# Mutations in a minibinder against an Activator of Hsp90 ATPase-like protein

The target was an Activator of Hsp90 ATPase-like protein from Paenibacillaceae.

Target sequence: MQAKVVGQTKSTGFQVGVRRTFNIAVEDAWDLITSTQGIELWLGHAAVIFEKGHQYQSSEGITGEIRTVNVHENIRLTWKRESWAKPSTVQVRTIAKGKDQTTISFHQENLGSLEVREEMKVYWEEVLNKLKAMTT

Starting minibinder sequence: MLSDEELRAIARRMFDAYKRGEDPLRPFRGLSRSDQRAIIQFFVDVLDETDDGANGILWALFRVLEEEQ

This is the structural model for those sequences.
């Protein structure tokens, strides 16, 4: 019996997404994820400029390039661990839910295996846990 | 531009198609960008944040919306 592979897309390999709702306005959620403290959680210790074409490297060995920035909406970037053969693509989103709430999401695609997908799910859920702790 | 009631009906049809293993994007691809954004917001508001499979439809909707930029 063949198990269905969760998170696999038809064309791009494995993907994962997580999201959570925060009781802050969208501008504040954006400031949170782009702050030095926020960046340390999802990219690590890196000097990051959120401008198309900026290449970043964290001391934790995460590297990539900023591909799209739409302020208060989303950032698309490549995201690669040192040991991986190819980069993944990550989208970070802030999605308003009325005036007082925002959903923050991390979606990652082009992952090499189911095992990496499951590892990244845990990684992004921990990022959201830590971001949430910063808002309380 | 569609009414809120019409948008909710379309979103319910999309979710039901997803549950049946059918293409949930079929009715979505024919909508204006404004209506597409409204449907995405509806799913953000109502889908269980922890449901991996249901959130898969949300990621696909964002992909469709952004490919038209």

All structures and changes in binding were computed for each variant, and none was measured.

1. The binder mutation D45N was predicted to boost binding over the starting design, and the mutant became the reference, the best design so far and the basis for further mutations. Both side chains, in helix 2, only grazed target K97. Removing a negative charge near a lysine would not usually be expected to help, and the contacts did not explain the gain.

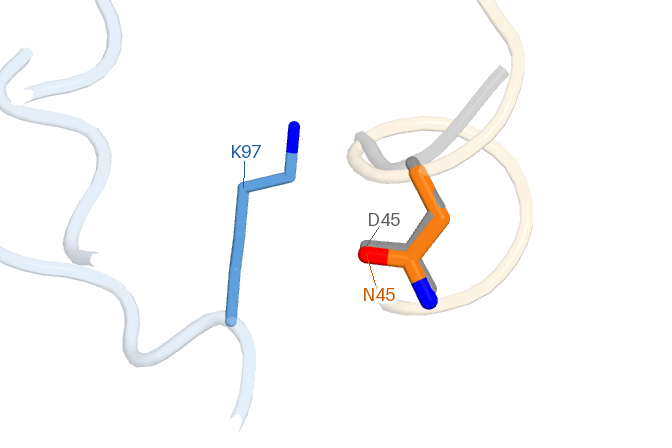
D45N is shown beside target K97, with the old side chain in gray, the new one in orange and the target in blue. Dashes in these pictures mark polar contacts in a single prediction; some don't hold up in repeat predictions, and the text doesn't count them.

2. With F62L and R63N in helix 3, predicted binding was stronger, and this mutant became the reference. L62 lay against target R93 and I95, as the phenylalanine had. Position 63 exchanged a salt bridge with target E109 for hydrogen bonds to R76, Q91 and E109. Binder E66 moved from target Q91 and R93 to N74 and R76, and binder Q69 gained a hydrogen bond to target N70. An amide, which both donates and accepts hydrogen bonds, may have suited this patch of mixed charge better than arginine, although neither mutation was tested alone.

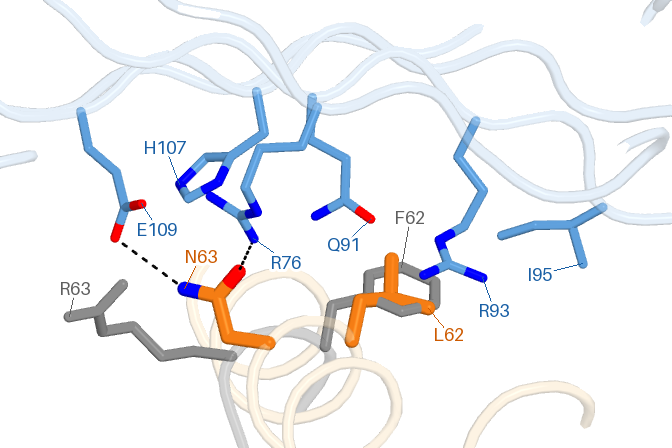
R63N and F62L are shown with target R76, Q91, R93, I95, H107 and E109.

3. K19A, in helix 1 of the binder, left predicted binding essentially unchanged and was not kept. Neither the lysine nor the alanine made a lasting contact with the target, which probably explained why a long, charged side chain could be removed with so little effect.

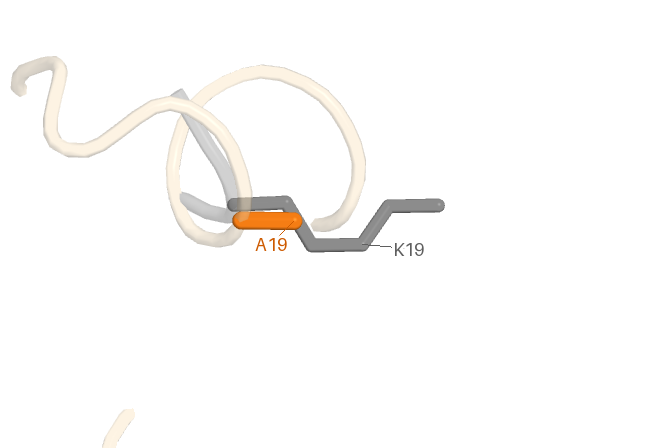
The binder mutation K19A is shown, with no target residue near enough to draw.

4. Combining M1G at the binder's N-terminus with L61A in helix 3 made no appreciable difference to predicted binding, and the reference stood. Neither position engaged the target consistently, before or after mutation. Binder N63 lost its hydrogen bond to target R76, which suggested that this bond was dispensable.

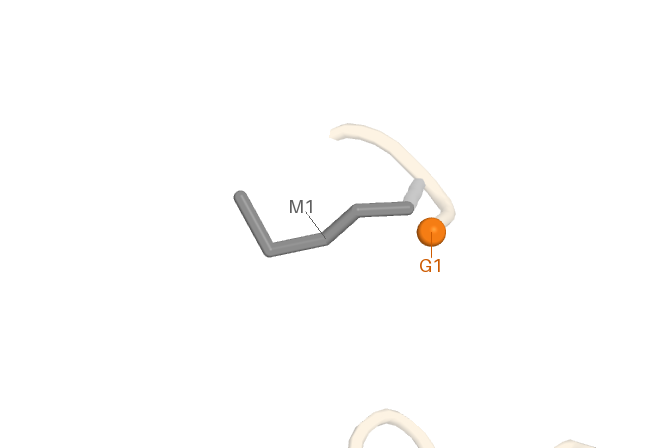
The binder mutation M1G is shown, with no target residue in range.

5. D48P, in the loop between helices 2 and 3, was predicted to weaken binding greatly, and the mutant was set aside. The aspartate had only brushed target R19, whereas the proline formed a hydrogen bond to it through its backbone, so the contacts did not account for the loss. Proline restricts the backbone and might have strained the loop in this sequence context.

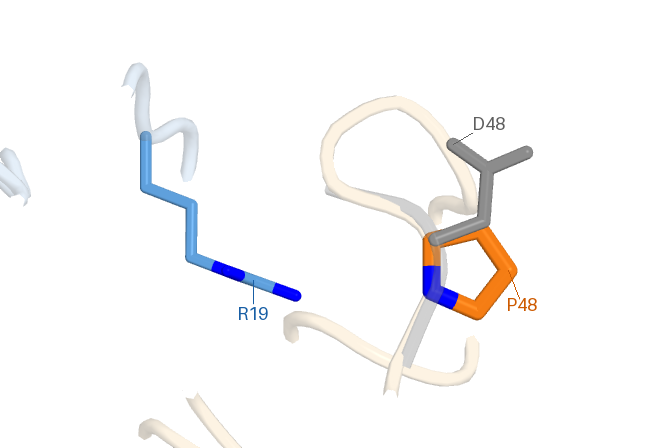
D48P is shown next to target R19.

6. Predicted binding was weaker with I57V and W59F in helix 3, and neither was retained. Position 57 had no regular contact with the target in either form. Binder W59 had covered the target's strand residues G17, V18, R19, S105 and H107, while phenylalanine reached only G17, S105 and H107. Binder N63 and E66 also switched from target R76 to R93. The smaller ring probably filled the site less well, though a contribution from I57V could not be excluded.

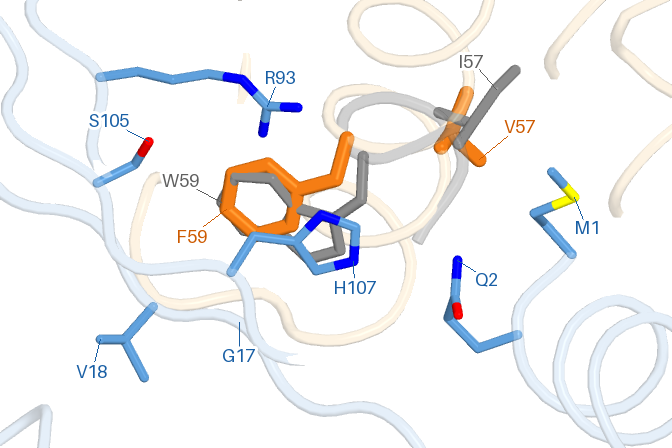
W59F and I57V are shown with nearby target residues, including G17, V18, R93, S105 and H107.

7. G56A, also in helix 3, was predicted to diminish binding and was dropped. Neither residue held a contact with the target, yet the distant binder residue Q69 lost its hydrogen bonds to target N70 and E73. The added methyl group may have altered how the helix sat, but nothing in the local contacts showed a cause.

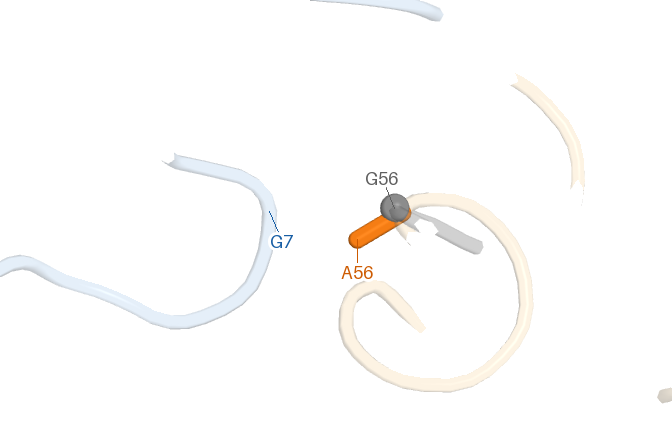
G56A is shown near target G7.

8. The mutant carrying N55I and L62F in helix 3 had much weaker predicted binding and was discarded. It could not be placed reliably on the target. In the reference, binder N55 formed a hydrogen bond to target R19, which an isoleucine side chain cannot do. Phenylalanine at 62 had already fitted against target R93 and I95 in the starting design, making N55I the likelier cause, although it was not isolated.

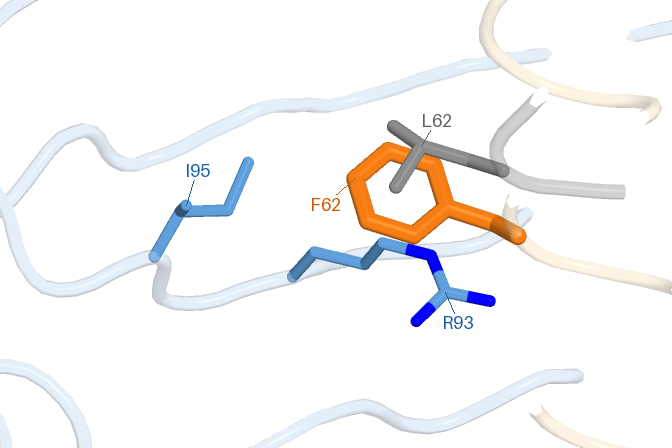
L62F is shown with target R93 and I95.

9. Q41H and V44L in helix 2, together with D48I in the following loop, were predicted to diminish binding sharply, so the reference was unchanged. No dependable bound arrangement emerged. Binder Q41 had hydrogen-bonded to the backbone of target A96, and D48 had lightly touched target R19. Binder V44 had nestled against target I95 and K97 while its backbone bonded to R19. A larger residue at 44 or a shorter reach at 41 could have upset this fit, but the effects could not be separated.

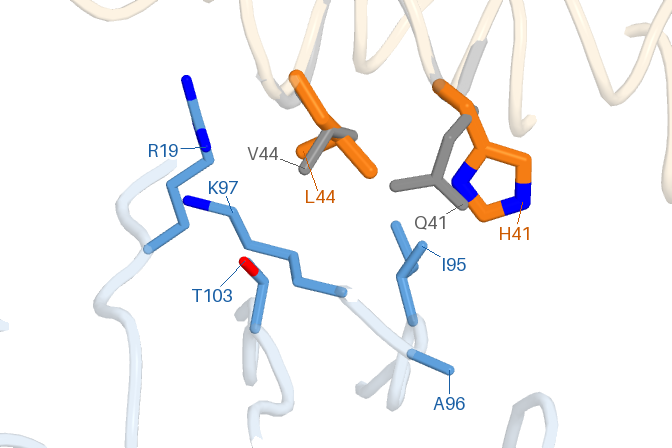
V44L and Q41H are laid onto the reference pose, with target R19, I95, A96, K97 and T103.

10. W59F, L62F and E66D, all in helix 3, together gave weaker predicted binding and were not carried forward. F59 kept target G17, V18, S105 and H107 but lost R19, and F62 met target R93 and I95 as leucine had. D66 formed salt bridges with target R76 and R93 and a hydrogen bond to Q91. Binder N63 lost its bond to target R76, and binder Q69 its bond to target E73. As in mutant 6, reduced coverage at position 59 was a plausible contributor.

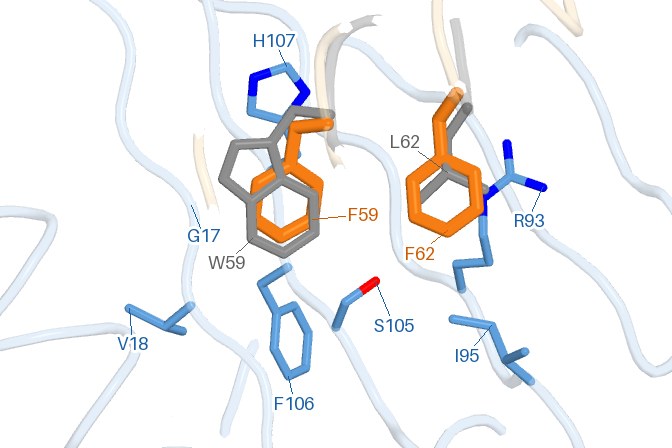
W59F and L62F are shown with target G17, V18, R93, I95, S105, F106 and H107.

11. The helix 3 mutations G53M, W59S and L62D were predicted to weaken binding severely and were rejected. The binder's position on the target became uncertain. Serine removed the broad ring that had rested on the target's strands, and aspartate put a charge where leucine had met hydrophobic target I95. Methionine added bulk where glycine had just skimmed target V6. Loss of nonpolar contact was a likely cause, though no single mutation could be blamed.

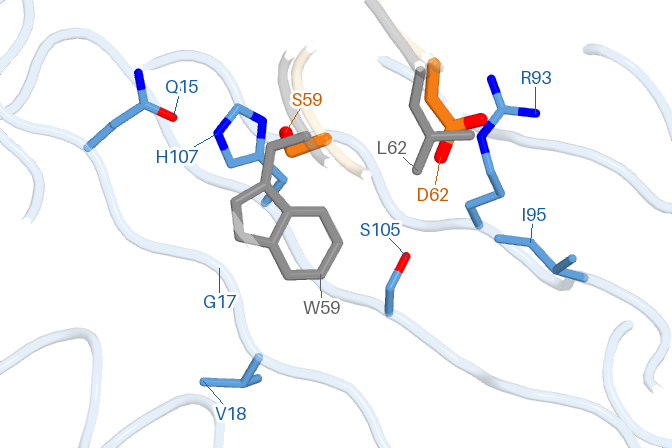
W59S and L62D are laid onto the reference pose, with target Q15, G17, V18, R93, I95, S105 and H107.

12. With W59H and L62H, predicted binding was far weaker, and the reference was kept. Of the tryptophan's former partners, H59 retained only target H107, to which it also hydrogen-bonded, while H62 kept target R93 but lost I95. The binder shifted, breaking the links from its R37, V44 and N63 to target E73, R19 and E109, respectively. Binder N55 gained contacts with target G17 and V18, apparently without compensating. The polar rings seemed poor substitutes for the hydrophobic pair.

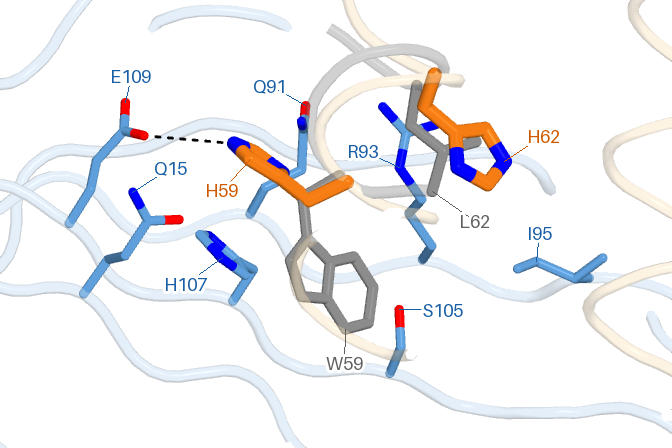
W59H and L62H are shown with target Q15, Q91, R93, I95, S105, H107 and E109.

13. R37I in helix 2, E49M in the loop and L58K in helix 3 were together predicted to diminish binding greatly and were not adopted. The complex could not be modelled with confidence. Isoleucine could not keep the salt bridge to target E73, nor could methionine reproduce the glutamate's side-chain hydrogen bonding at target T21. Lysine brought a positive charge to where leucine had lain against target R19. Any of these changes might have contributed.

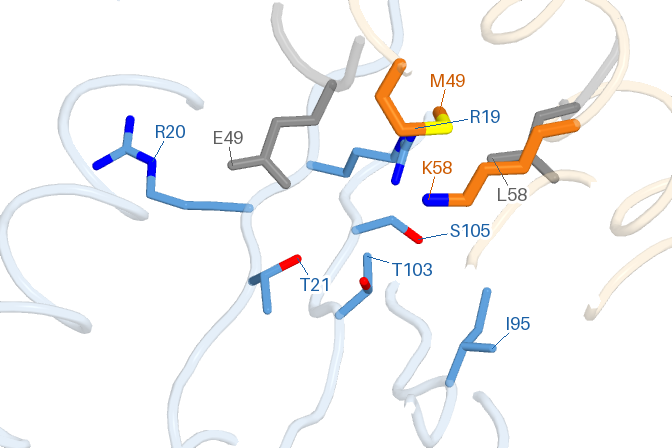
E49M and L58K are laid onto the reference pose, with target R19, R20, T21, I95, T103 and S105.

14. W59L alone made predicted binding much weaker and was discarded. Leucine touched target G17 and H107 but no longer reached V18, R19 or S105. Binder R37 also lost its salt bridge with target E73, and binder N63 and E66 turned from target R76 toward R93. This mutant isolated the importance of the tryptophan. Because target G17 has no side chain, it probably left a shallow space on the sheet that a wide, flat ring filled better than a branched side chain.

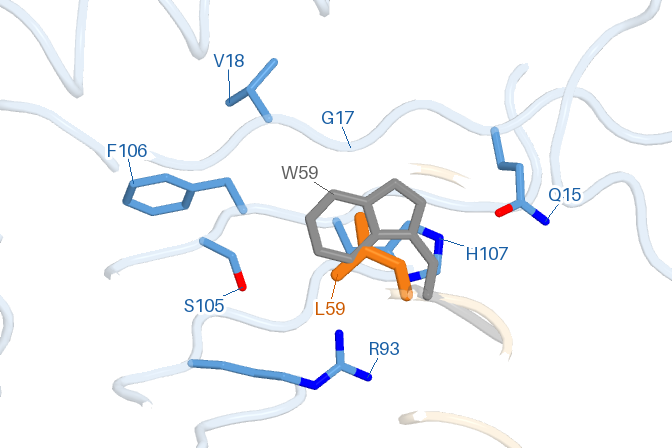
W59L is shown with target Q15, G17, V18, R93, S105, F106 and H107.

15. Pairing L58S with E66M in helix 3 was predicted to weaken binding drastically, and the reference remained. No well-defined binding position was found. Binder L58 had rested against target R19, and E66 had made a hydrogen bond to target N74 and a salt bridge with R76. Serine offered little nonpolar surface and methionine no charge, so the helix may have lost support at either site or both.

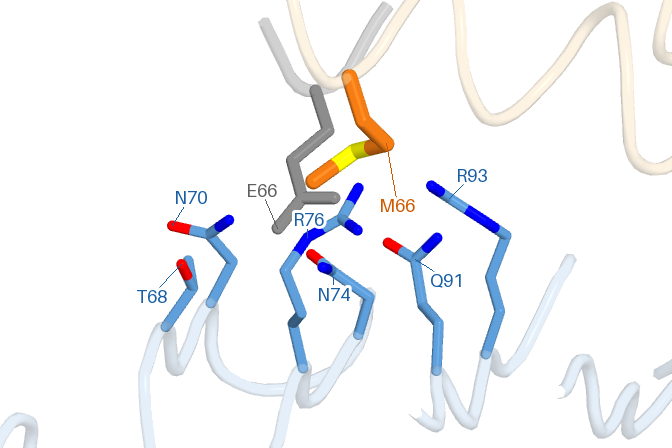
E66M is shown with target T68, N70, N74, R76, Q91 and R93.

16. D48P in the loop, combined with A54S and L61A in helix 3, was predicted to strengthen binding, and this mutant became the reference. P48 only grazed target R19, and positions 54 and 61 still made no persistent contact. Binder N63 and E66 left target R76 for a hydrogen bond and a salt bridge with R93, but the same switch had accompanied losses in mutants 6 and 14, so the contacts did not explain the gain. D48P had been very unfavorable alone, and L61A neutral alongside M1G. The mutations may therefore have acted jointly on the binder's shape, although A54S was never tested separately.

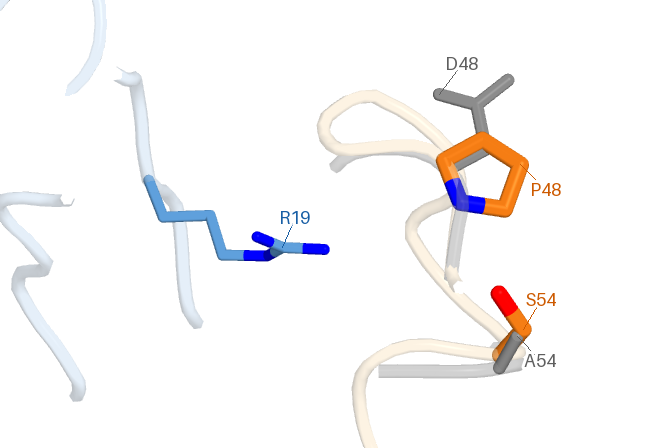
D48P and A54S are shown with target R19.

17. For L47M in the loop with E66D in helix 3, predicted binding was far weaker, and neither was kept. M47 preserved the backbone hydrogen bond to target R19. D66 kept the salt bridge with target R93 but lost the glutamate's close fit against N74 and R93. Binder L62 lost contact with target I95, and binder N63 and Q69 lost hydrogen bonds to target R93 and E73, respectively. The shorter acid may have displaced this end of the helix. However, mutant 10 also carried E66D and lost less, so context or L47M could have mattered.

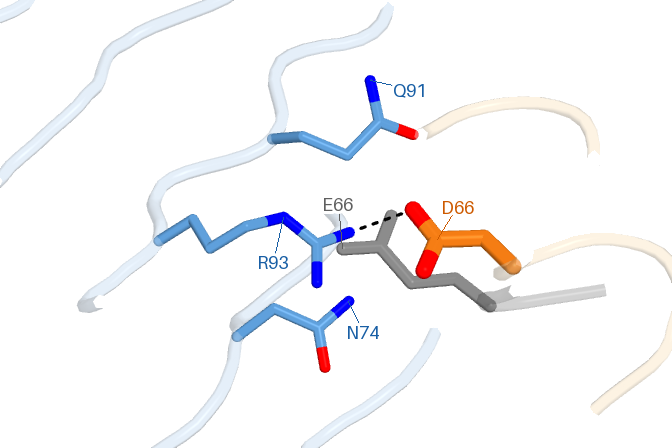
E66D is shown with target N74, Q91 and R93.

The best design overall was mutant 16, which carried D45N, D48P, A54S, L61A, F62L and R63N. Its predicted binding was far stronger than that of the starting design, and its interface was modelled with confidence.

Final sequence: MLSDEELRAIARRMFDAYKRGEDPLRPFRGLSRSDQRAIIQFFVNVLPETDDGSNGILWAALNVLEEEQ

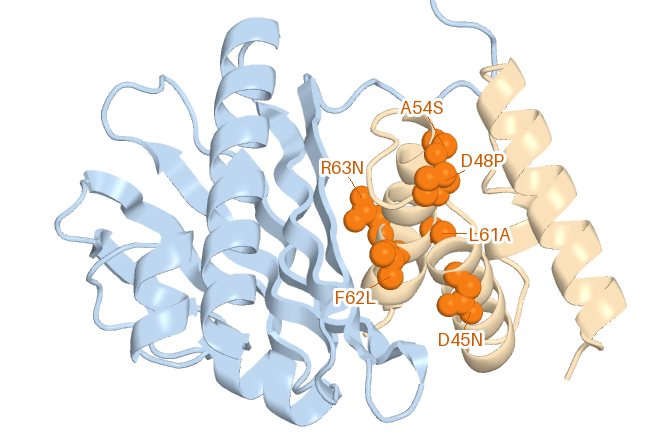
The final complex is shown with the target in pale blue, the binder in pale orange and the side chains that differ from the start as orange spheres.

The predictions favored a hydrophobic face on helix 3, laid across the target's strands. The clearest preference was for tryptophan at binder position 59, covering target G17, V18, R19, S105 and H107; every mutant that replaced it fared worse. Around it, the favored design had medium-sized nonpolar side chains: L58 against target R19, L62 against target R93 and I95, and V44 from helix 2 against target I95 and K97.

Polar contacts surrounded this center, although their individual contributions were not isolated. Target R19 was held by binder N55 and the backbones of V44 and L47. Acidic binder residues met target T21 (from E49), R117 and K121 (from D52) and R93 (from E66), while the basic binder residue R37 paired with target E73. Binder amides reached target A96 (from Q41), R93 and E109 (from N63), and N70, E73 and N74 (from Q69).

The predictions disfavored smaller residues at binder position 59 and alanine in place of G56. They also disfavored combinations that put polar or charged residues at 58 or 62, or nonpolar ones at 37, 49, 55 or 66. Proline at 48 was favored only in the company of S54 and A61, so even positions with little target contact had to be judged in context.